Q: The target is a phage tail assembly protein from Bradyrhizobium, and the binder is a nanobody.
Target sequence: MSDTKFKLSKALQTHSGEVSELTLKEPTARLFVAHGEPFKIRVITNADESQNVEYDFDNAKMVKFLAGMVEPKVDDLIIGGLRASDYLSLRMRAAEVIIGITGTDPTQPSAA
Starting binder, numbered straight along the chain: EVQLVESGGGLVQAGGSLRLSCVASGINISGLVLAWYRQPPGNERDWVATIGIEIEKYADSVKGRFTVSRDNAKNTLYLQMNSLEPEDTATYYCWDRINGIWGQGTLVTVSS
Every structure and every effect discussed here is computed, judged from how a structure prediction model rates the interface, and none of it is measured.
First variant: in CDR2, G52S and I55K. G52 only grazes the target's E96 and I101. I55 lies against the target's R93 and I101, and its backbone hydrogen-bonds to E96. Tell me if this pair compromises binding.

A: Yes, binding is predicted to be badly compromised, so the template stays as it was. The model settles on no placement it trusts, so there are no new contacts to read. One likely factor is K55, which would put a positive charge where a greasy side chain sat beside the target's positive R93.

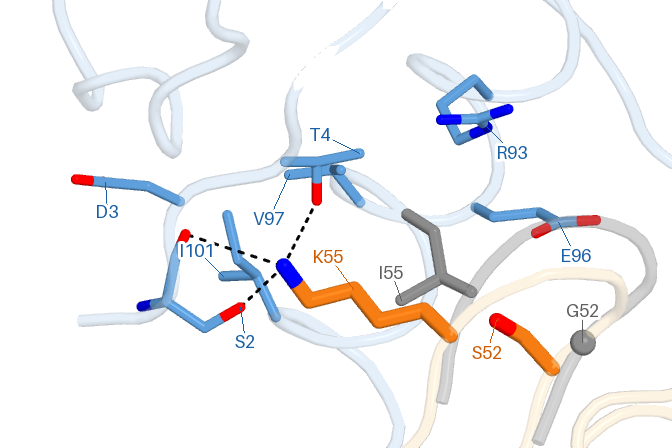
The replacements I55K and G52S near target residues R93, E96 and I101, with old side chains gray, new ones orange and the target's residues blue. Each close-up shows one of several predicted models, with close polar atoms joined by dashes; the description keeps to bonds found in a majority of the models.

Q: Next, in CDR3, R97K and I98L. The R97 side chain hydrogen-bonds to the backbone of the target's I99 and rests on that residue, while I98 sits against I41 and I99. I'd be much obliged if you could tell me whether this improves the affinity of the binder for the target.

A: No, predicted affinity is steady, and the template is kept. K97 loses the hydrogen bond but gains a salt bridge with the target's D105 and touches I99 and G100. L98 keeps I41 and gives up I99. The new charge pairing may offset what is lost.

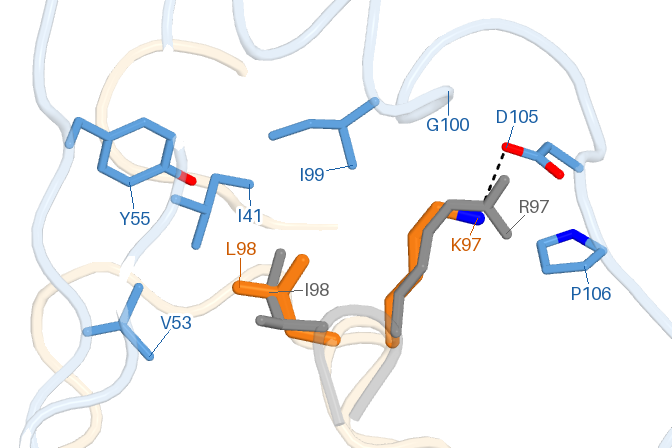
The replacements R97K and I98L near target residues I41, I99, G100 and D105.

Q: Say what I53F, I55K and I98E do together to the interaction with the target. In CDR2, I53 touches the target's M92, and its backbone, like that of I55, hydrogen-bonds to E96. I55 also meets R93 and I101. In CDR3, I98 sits against I41 and I99.

A: They are predicted to loosen it severely, and the template stands. Again no trustworthy placement emerges. Two greasy side chains become charged, and E98 in particular would face the nonpolar I41 and I99, which probably hurts. The three effects can't be separated.

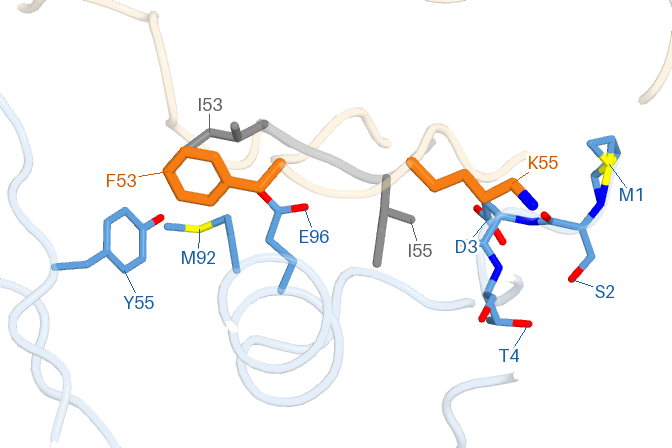
The replacements I53F and I55K, laid onto the template's pose, near target residues D3, M92 and E96.

Q: Please excuse the basic question, but what do I27H in CDR1 and K57E in CDR2 do to affinity for the target? I27 rests on the target's Q51. K57 forms a salt bridge with D3 and touches T102.

A: They reduce it, by prediction, so neither is carried forward. H27 still meets Q51, but E57 only grazes M1 and S2, and the binder shifts on the target. V33 and T50 both lose I101. Swapping a positive for a negative side chain near the acidic D3 is a plausible cause.

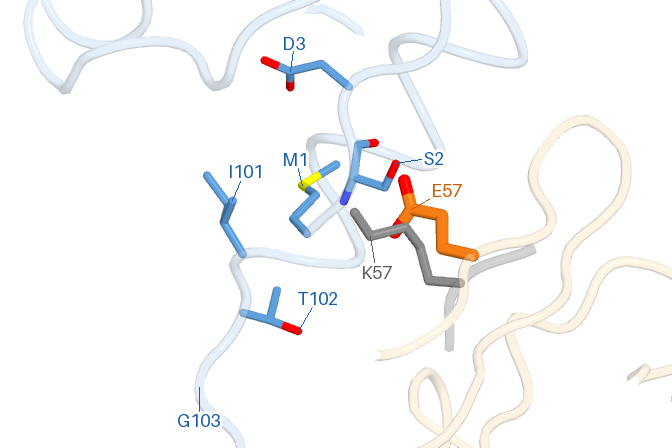
The replacement K57E near target residues M1, D3, I101 and T102.

Q: Tell me if G26M, N28T and I51Y compromise binding. In CDR1, G26 and N28 both pair backbone to backbone with the target's Q51, and N28 also touches N52. In CDR2, I51 barely reaches I101.

A: No, binding is predicted to stay intact, and the template is unchanged. Both backbone pairings with Q51 survive. M26 adds contact with E49 and S50, T28 loses N52, and Y51 has no steady contact. The surviving backbone bonds probably explain the tolerance, since they don't depend directly on side chains.

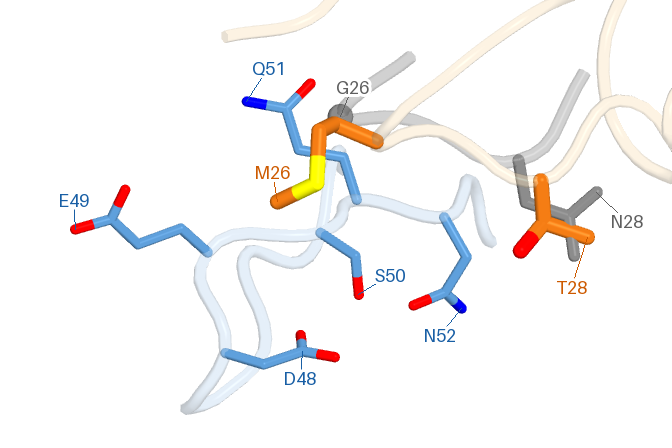
The replacements G26M and N28T near target residues E49, S50, Q51 and N52.

Q: I'd be much obliged if you could tell me whether I53H and E54V, both in CDR2, improve the affinity. I53 touches the target's M92. E54 forms a salt bridge with R93 and also meets S89 and M92. The backbones of both hydrogen-bond to E96.

A: No, predicted affinity drops, and the template holds its place. H53 reaches Y55, M92 and E96, so it gains contact. V54 keeps R93 only as a neighbor, without the salt bridge. Losing that charge pairing is the likelier reason, though the two replacements came together.

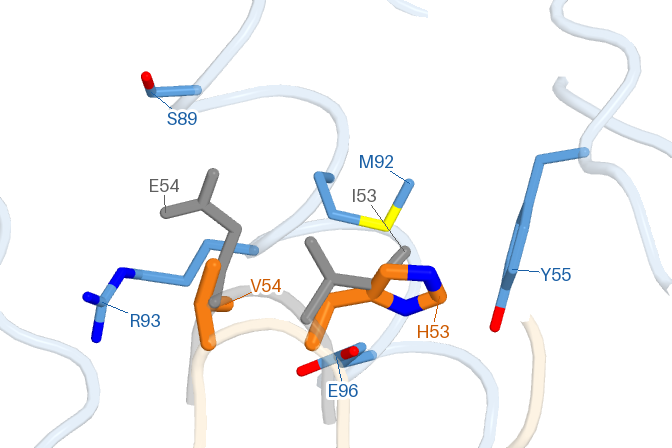
The replacements I53H and E54V near target residues Y55, M92, R93 and E96.

Q: Say what I27M, N28Y and I53R do to the interaction. In CDR1, I27 rests on the target's Q51, and N28 pairs with Q51 through its backbone and touches N52. In CDR2, I53 meets M92, with a backbone hydrogen bond to E96.

A: They are predicted to loosen it, and the template remains. Yet M27 still meets Q51, Y28 keeps its pairing and adds S50, and R53 keeps both M92 and the bond to E96. The contacts don't explain the loss.

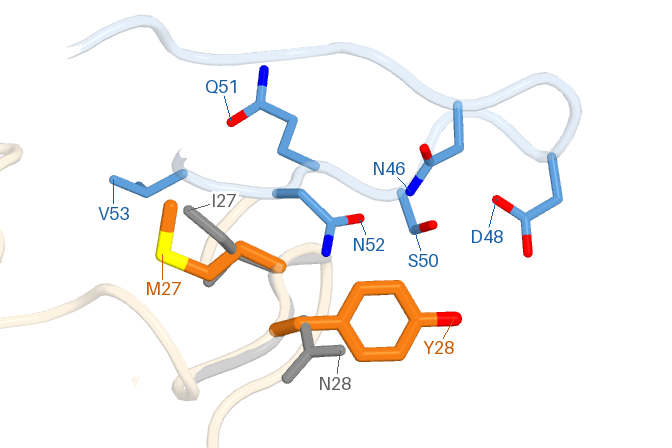
The replacements I27M and N28Y near target residues S50, Q51 and N52.

Q: Please excuse the basic question, but what do I51Y and K57N, both in CDR2, do to affinity? I51 barely reaches the target's I101, and K57 has its salt bridge with D3 and its contact with T102.

A: They reduce it, the model predicts, so the template is kept. Y51 finds no steady contact, and N57 just grazes S2 and T102. Asparagine is neutral and can't replace the salt bridge with D3, which may matter here.

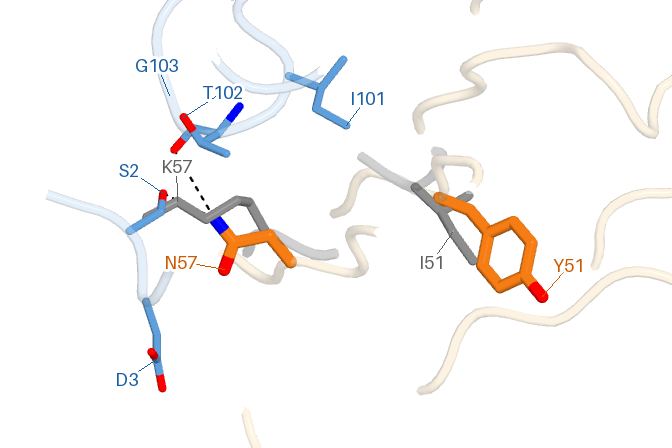
The replacements I51Y and K57N near target residues S2, D3, I101 and T102.

Q: Tell me if I27L, V33I and T50I compromise binding. In CDR1, I27 rests on the target's Q51, and V33 on I99 and I101. In CDR2, T50 touches I101.

A: No, binding is predicted to be intact, with no change of template. L27 and I33 keep their predecessors' contacts, and I50 holds I101 while adding P106. These are modest changes in size, and the greasy additions suit nonpolar neighbors, which probably explains the even result.

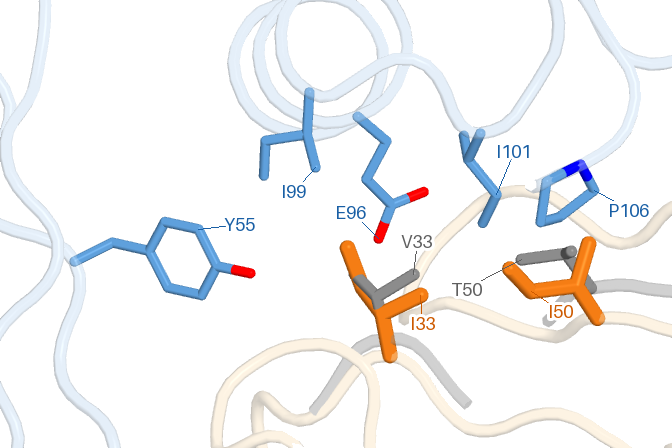
The replacements V33I and T50I near target residues I99, I101 and P106.

Q: I'd be much obliged if you could tell me whether G31N in CDR1 and I55L in CDR2 improve the affinity. G31 offers a backbone hydrogen bond to the target's Y55. I55 meets R93 and I101, with its backbone bonded to E96.

A: Yes, predicted affinity improves, and both replacements enter the template. N31 keeps the bond to Y55, and its side chain adds one to the backbone of V53. L55 keeps R93 and E96 but loses I101. The added hydrogen bond may help, though the leucine can't be ruled out as the source.

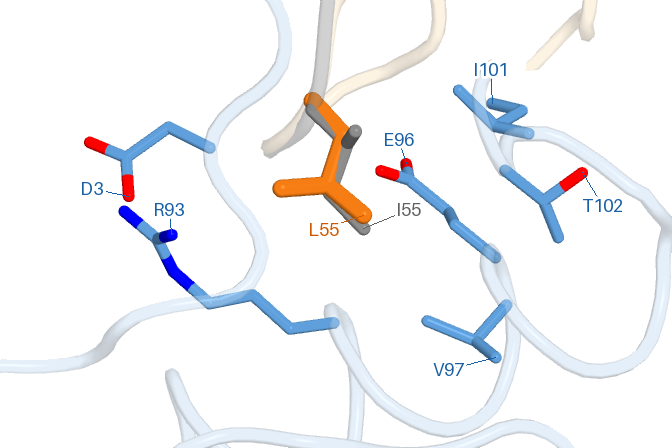
The replacement I55L near target residues R93, E96 and I101.

Q: On that new template, say what E54D in CDR2 and R97A in CDR3 do to the interaction. E54 has its salt bridge with the target's R93, contact with M92 and a backbone bond to E96. R97 hydrogen-bonds through its side chain to the backbone of I99.

A: They are predicted to loosen it drastically, so the template stays. D54 touches R93 but forms no salt bridge, A97 barely reaches I99, and the binder shifts. Both new side chains are shorter, which plausibly costs them their polar contacts.

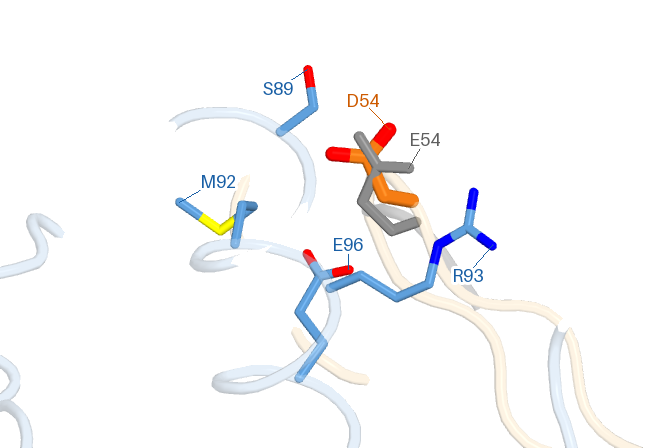
The replacement E54D near target residues M92, R93 and E96.

Q: Please excuse the basic question, but what do E54D and L55Y do to affinity? E54 has the contacts just described, and L55 rests on the target's R93 with its backbone bonded to E96.

A: They reduce it greatly, by prediction, and are not kept. D54 does hold the salt bridge with R93 this time, but loses M92 and the backbone bond to E96. Y55 meets T4 and R93, without its own backbone bond to E96. Those lost bonds may be part of the cost.

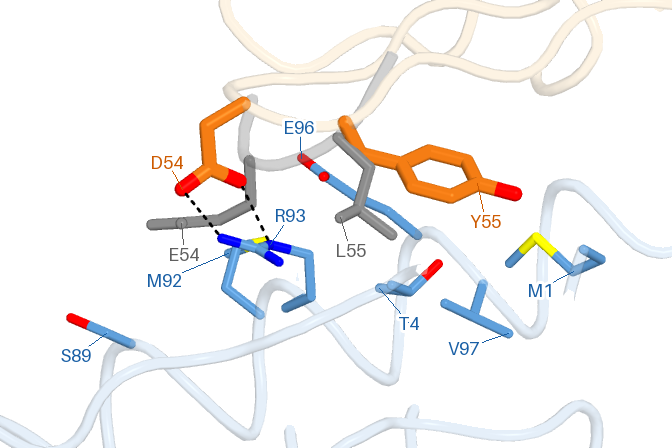
The replacements E54D and L55Y near target residues T4, M92, R93 and E96.

Q: Tell me if I53P, E56W and K57H, all in CDR2, compromise binding. I53 touches the target's M92 and bonds to E96 through its backbone. E56 grazes M1, S2, D3 and I101. K57 now rests on I101 and T102.

A: They don't; they are predicted to strengthen it, and all three join the template. P53 meets M92 and E96 but gives up the backbone bond. W56 only grazes S2 and D3, H57 rests on M1 and S2, and E54 gains a hydrogen bond to S89. Better contact with M1 and S2 may contribute, but no single replacement can be credited.

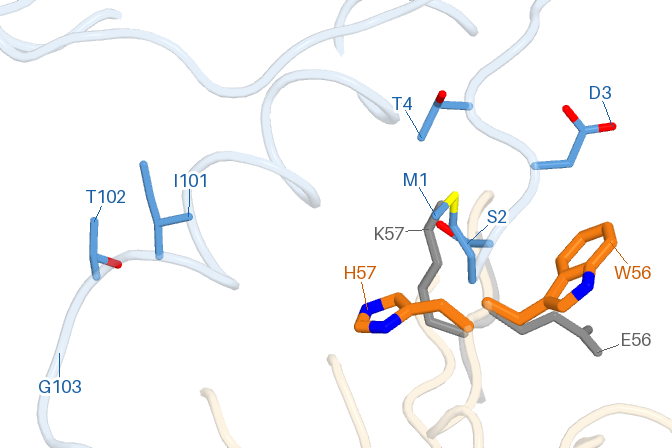
The replacements E56W and K57H near target residues M1, S2, D3 and T102.

Q: I'd be much obliged if you could tell me whether E54D in CDR2 and I98V in CDR3 improve the affinity of this updated template. E54 bonds to the target's S89 and E96, pairs with R93 and touches M92. I98 sits among I41, V53 and I99.

A: No, predicted affinity drops sharply, and the template is retained. No reliable placement results. Both side chains become shorter or smaller, so weaker reach and packing are likely, but the variant can't say which matters more.

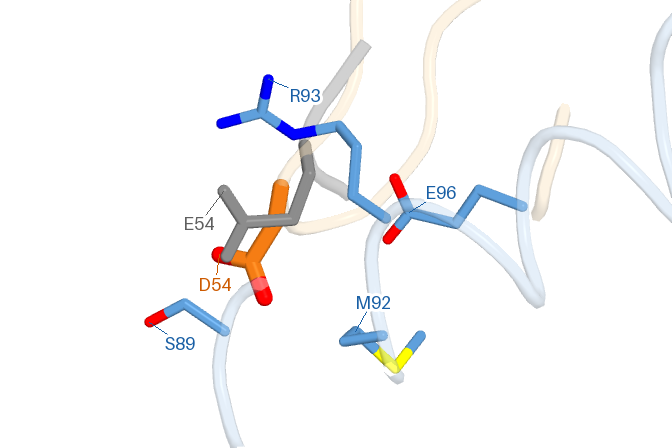
The replacement E54D near target residues S89, M92, R93 and E96.

Q: Say what G52E, P53I and W95Y do to the interaction. In CDR2, G52 grazes the target's E96, and P53 rests on M92 and E96. In CDR3, W95 barely touches P106.

A: They are predicted to loosen it severely, leaving the template alone. The model has no dependable placement to offer. E52 would bring a negative charge near the negative E96, a likely problem, though the other two replacements may share the blame.

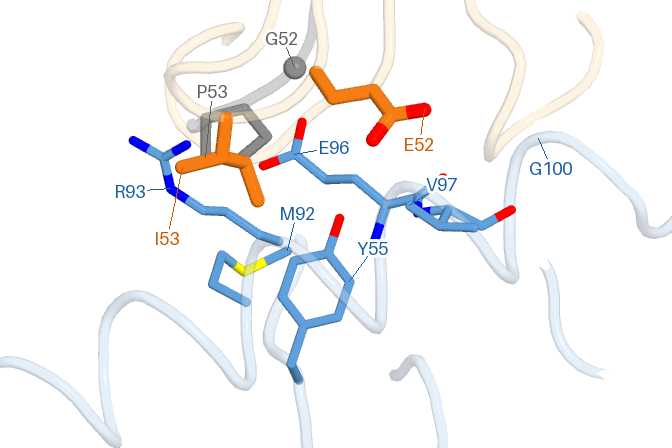
The replacements G52E and P53I, laid onto the template's pose, near target residues M92, R93 and E96.

Q: Please excuse the basic question, but what do L32M in CDR1 and L55R in CDR2 do to affinity? L32 rests on the target's V53. L55 meets R93 and E96, with a backbone bond to E96.

A: They reduce it greatly, the model predicts, so both are dropped. M32 barely reaches V53. R55 keeps its predecessor's contacts and adds T4, but sets a positive charge close to the target's positive R93, and that repulsion is a plausible cause.

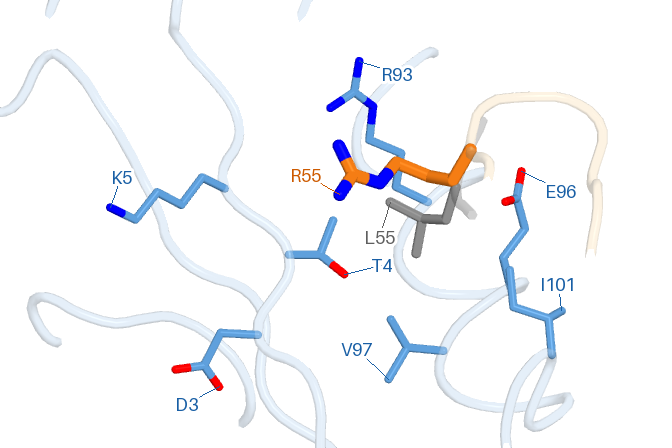
The replacement L55R near target residues T4, R93 and E96.

Q: Tell me if N28A in CDR1, with W56L and Y58M in CDR2, compromises binding. N28 pairs with the target's Q51 through its backbone and hydrogen-bonds to N52. W56 grazes S2 and D3, and Y58 barely touches M1.

A: Yes, binding is predicted to be badly compromised, and the template stands. No placement is convincing enough to read contacts from. Alanine's side chain can't hydrogen-bond to N52, which may be one factor among three.

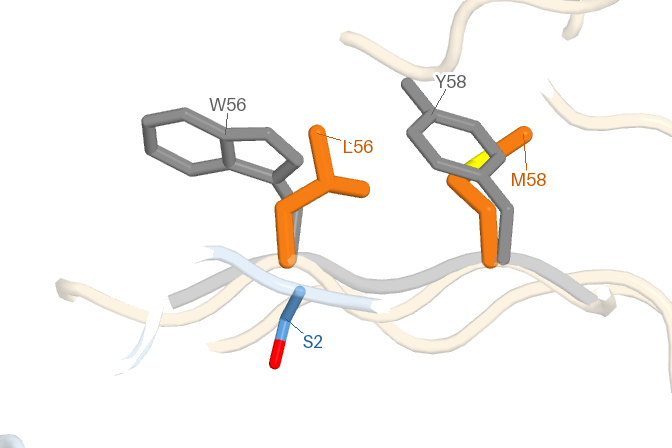
The replacements W56L and Y58M, laid onto the template's pose, near target residue S2.

Q: I'd be much obliged if you could tell me whether L55M and Y58D, both in CDR2, improve the affinity. L55 meets the target's R93 and E96, with its backbone bond to E96, and Y58 barely touches M1.

A: Yes, predicted affinity improves, and both are carried forward. M55 keeps those contacts and adds T4, V97 and I101. The D58 side chain hydrogen-bonds to the backbone of M1. Wider contact and a new polar bond both fit the gain, and their shares are unknown.

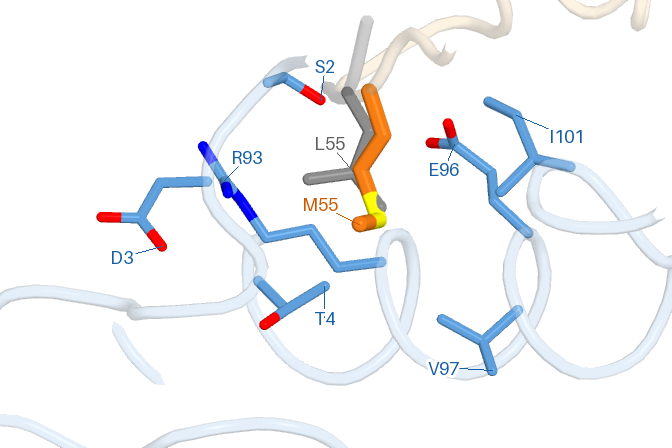
The replacement L55M near target residues T4, R93, E96, V97 and I101.

Q: Say what T50W in CDR2 and N99F in CDR3 do to the interaction. T50 rests on the target's I101, and N99 barely touches V43 and V53.

A: They are predicted to loosen it drastically, and the template is unchanged. F99 gains V43, Q51 and V53, but W50 merely grazes E96 and G103. M55 loses I101, and W56 loses its backbone bonds with S2. Tryptophan is probably too bulky for position 50.

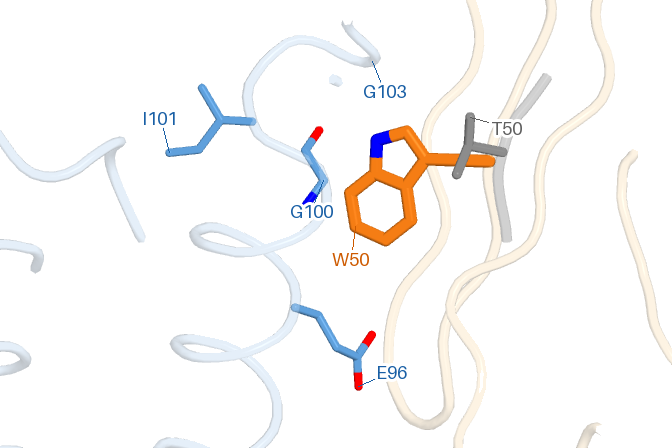
The replacement T50W near target residues E96, I101 and G103.

Q: Which design does that leave as the best?

A: The template that gained L55M and Y58D, predicted to be far better than the start. It carries G31N, I53P, I55M, E56W, K57H and Y58D.
Final binder: EVQLVESGGGLVQAGGSLRLSCVASGINISNLVLAWYRQPPGNERDWVATIGPEMWHDADSVKGRFTVSRDNAKNTLYLQMNSLEPEDTATYYCWDRINGIWGQGTLVTVSS

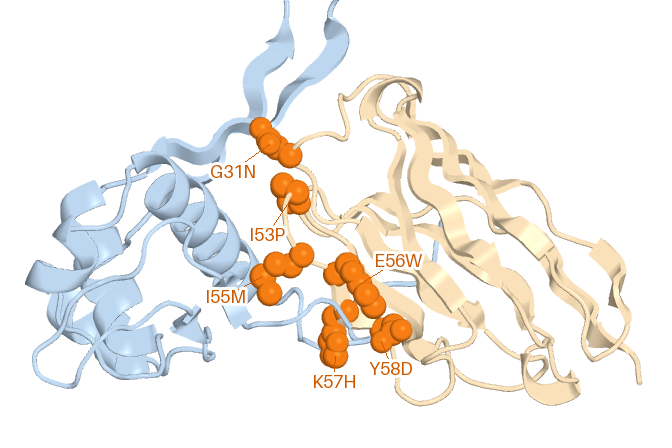
The whole final complex, with the target pale blue, the binder pale orange and the side chains that differ from the start shown as orange spheres.

Q: So what does this target want from a binder?

A: The predictions favor a CDR2 that fits around the target's R93 and E96. At 54 they favor glutamate, which can pair with R93: aspartate fares far worse three times and valine worse, though always alongside other edits. At 55 they favor a flexible, greasy side chain, leucine or better methionine. Lysine, arginine and tyrosine all appear in variants that fall far behind, so positive charge beside R93 is best avoided.

Glycine seems the safer choice at 52, since both variants that replace it fail badly. Position 50 tolerates threonine or isoleucine, while tryptophan looks too large. Proline at 53, tryptophan at 56 and histidine at 57 are favored as a set, not individually. The salt bridge from K57 to the target's D3 is therefore replaceable, though glutamate and asparagine at 57 sit in weaker variants.

Polar side chains that reach the target's backbone look useful: asparagine at 31 toward V53, and aspartate at 58 toward M1. In CDR1, the backbone pairing of 26 and 28 with Q51 is worth preserving, although it doesn't guarantee a good result. In CDR3, a long, positive side chain at 97 and a greasy isoleucine or leucine at 98 suit the surface around I41 and I99. A negative charge at 98 is a poor bet.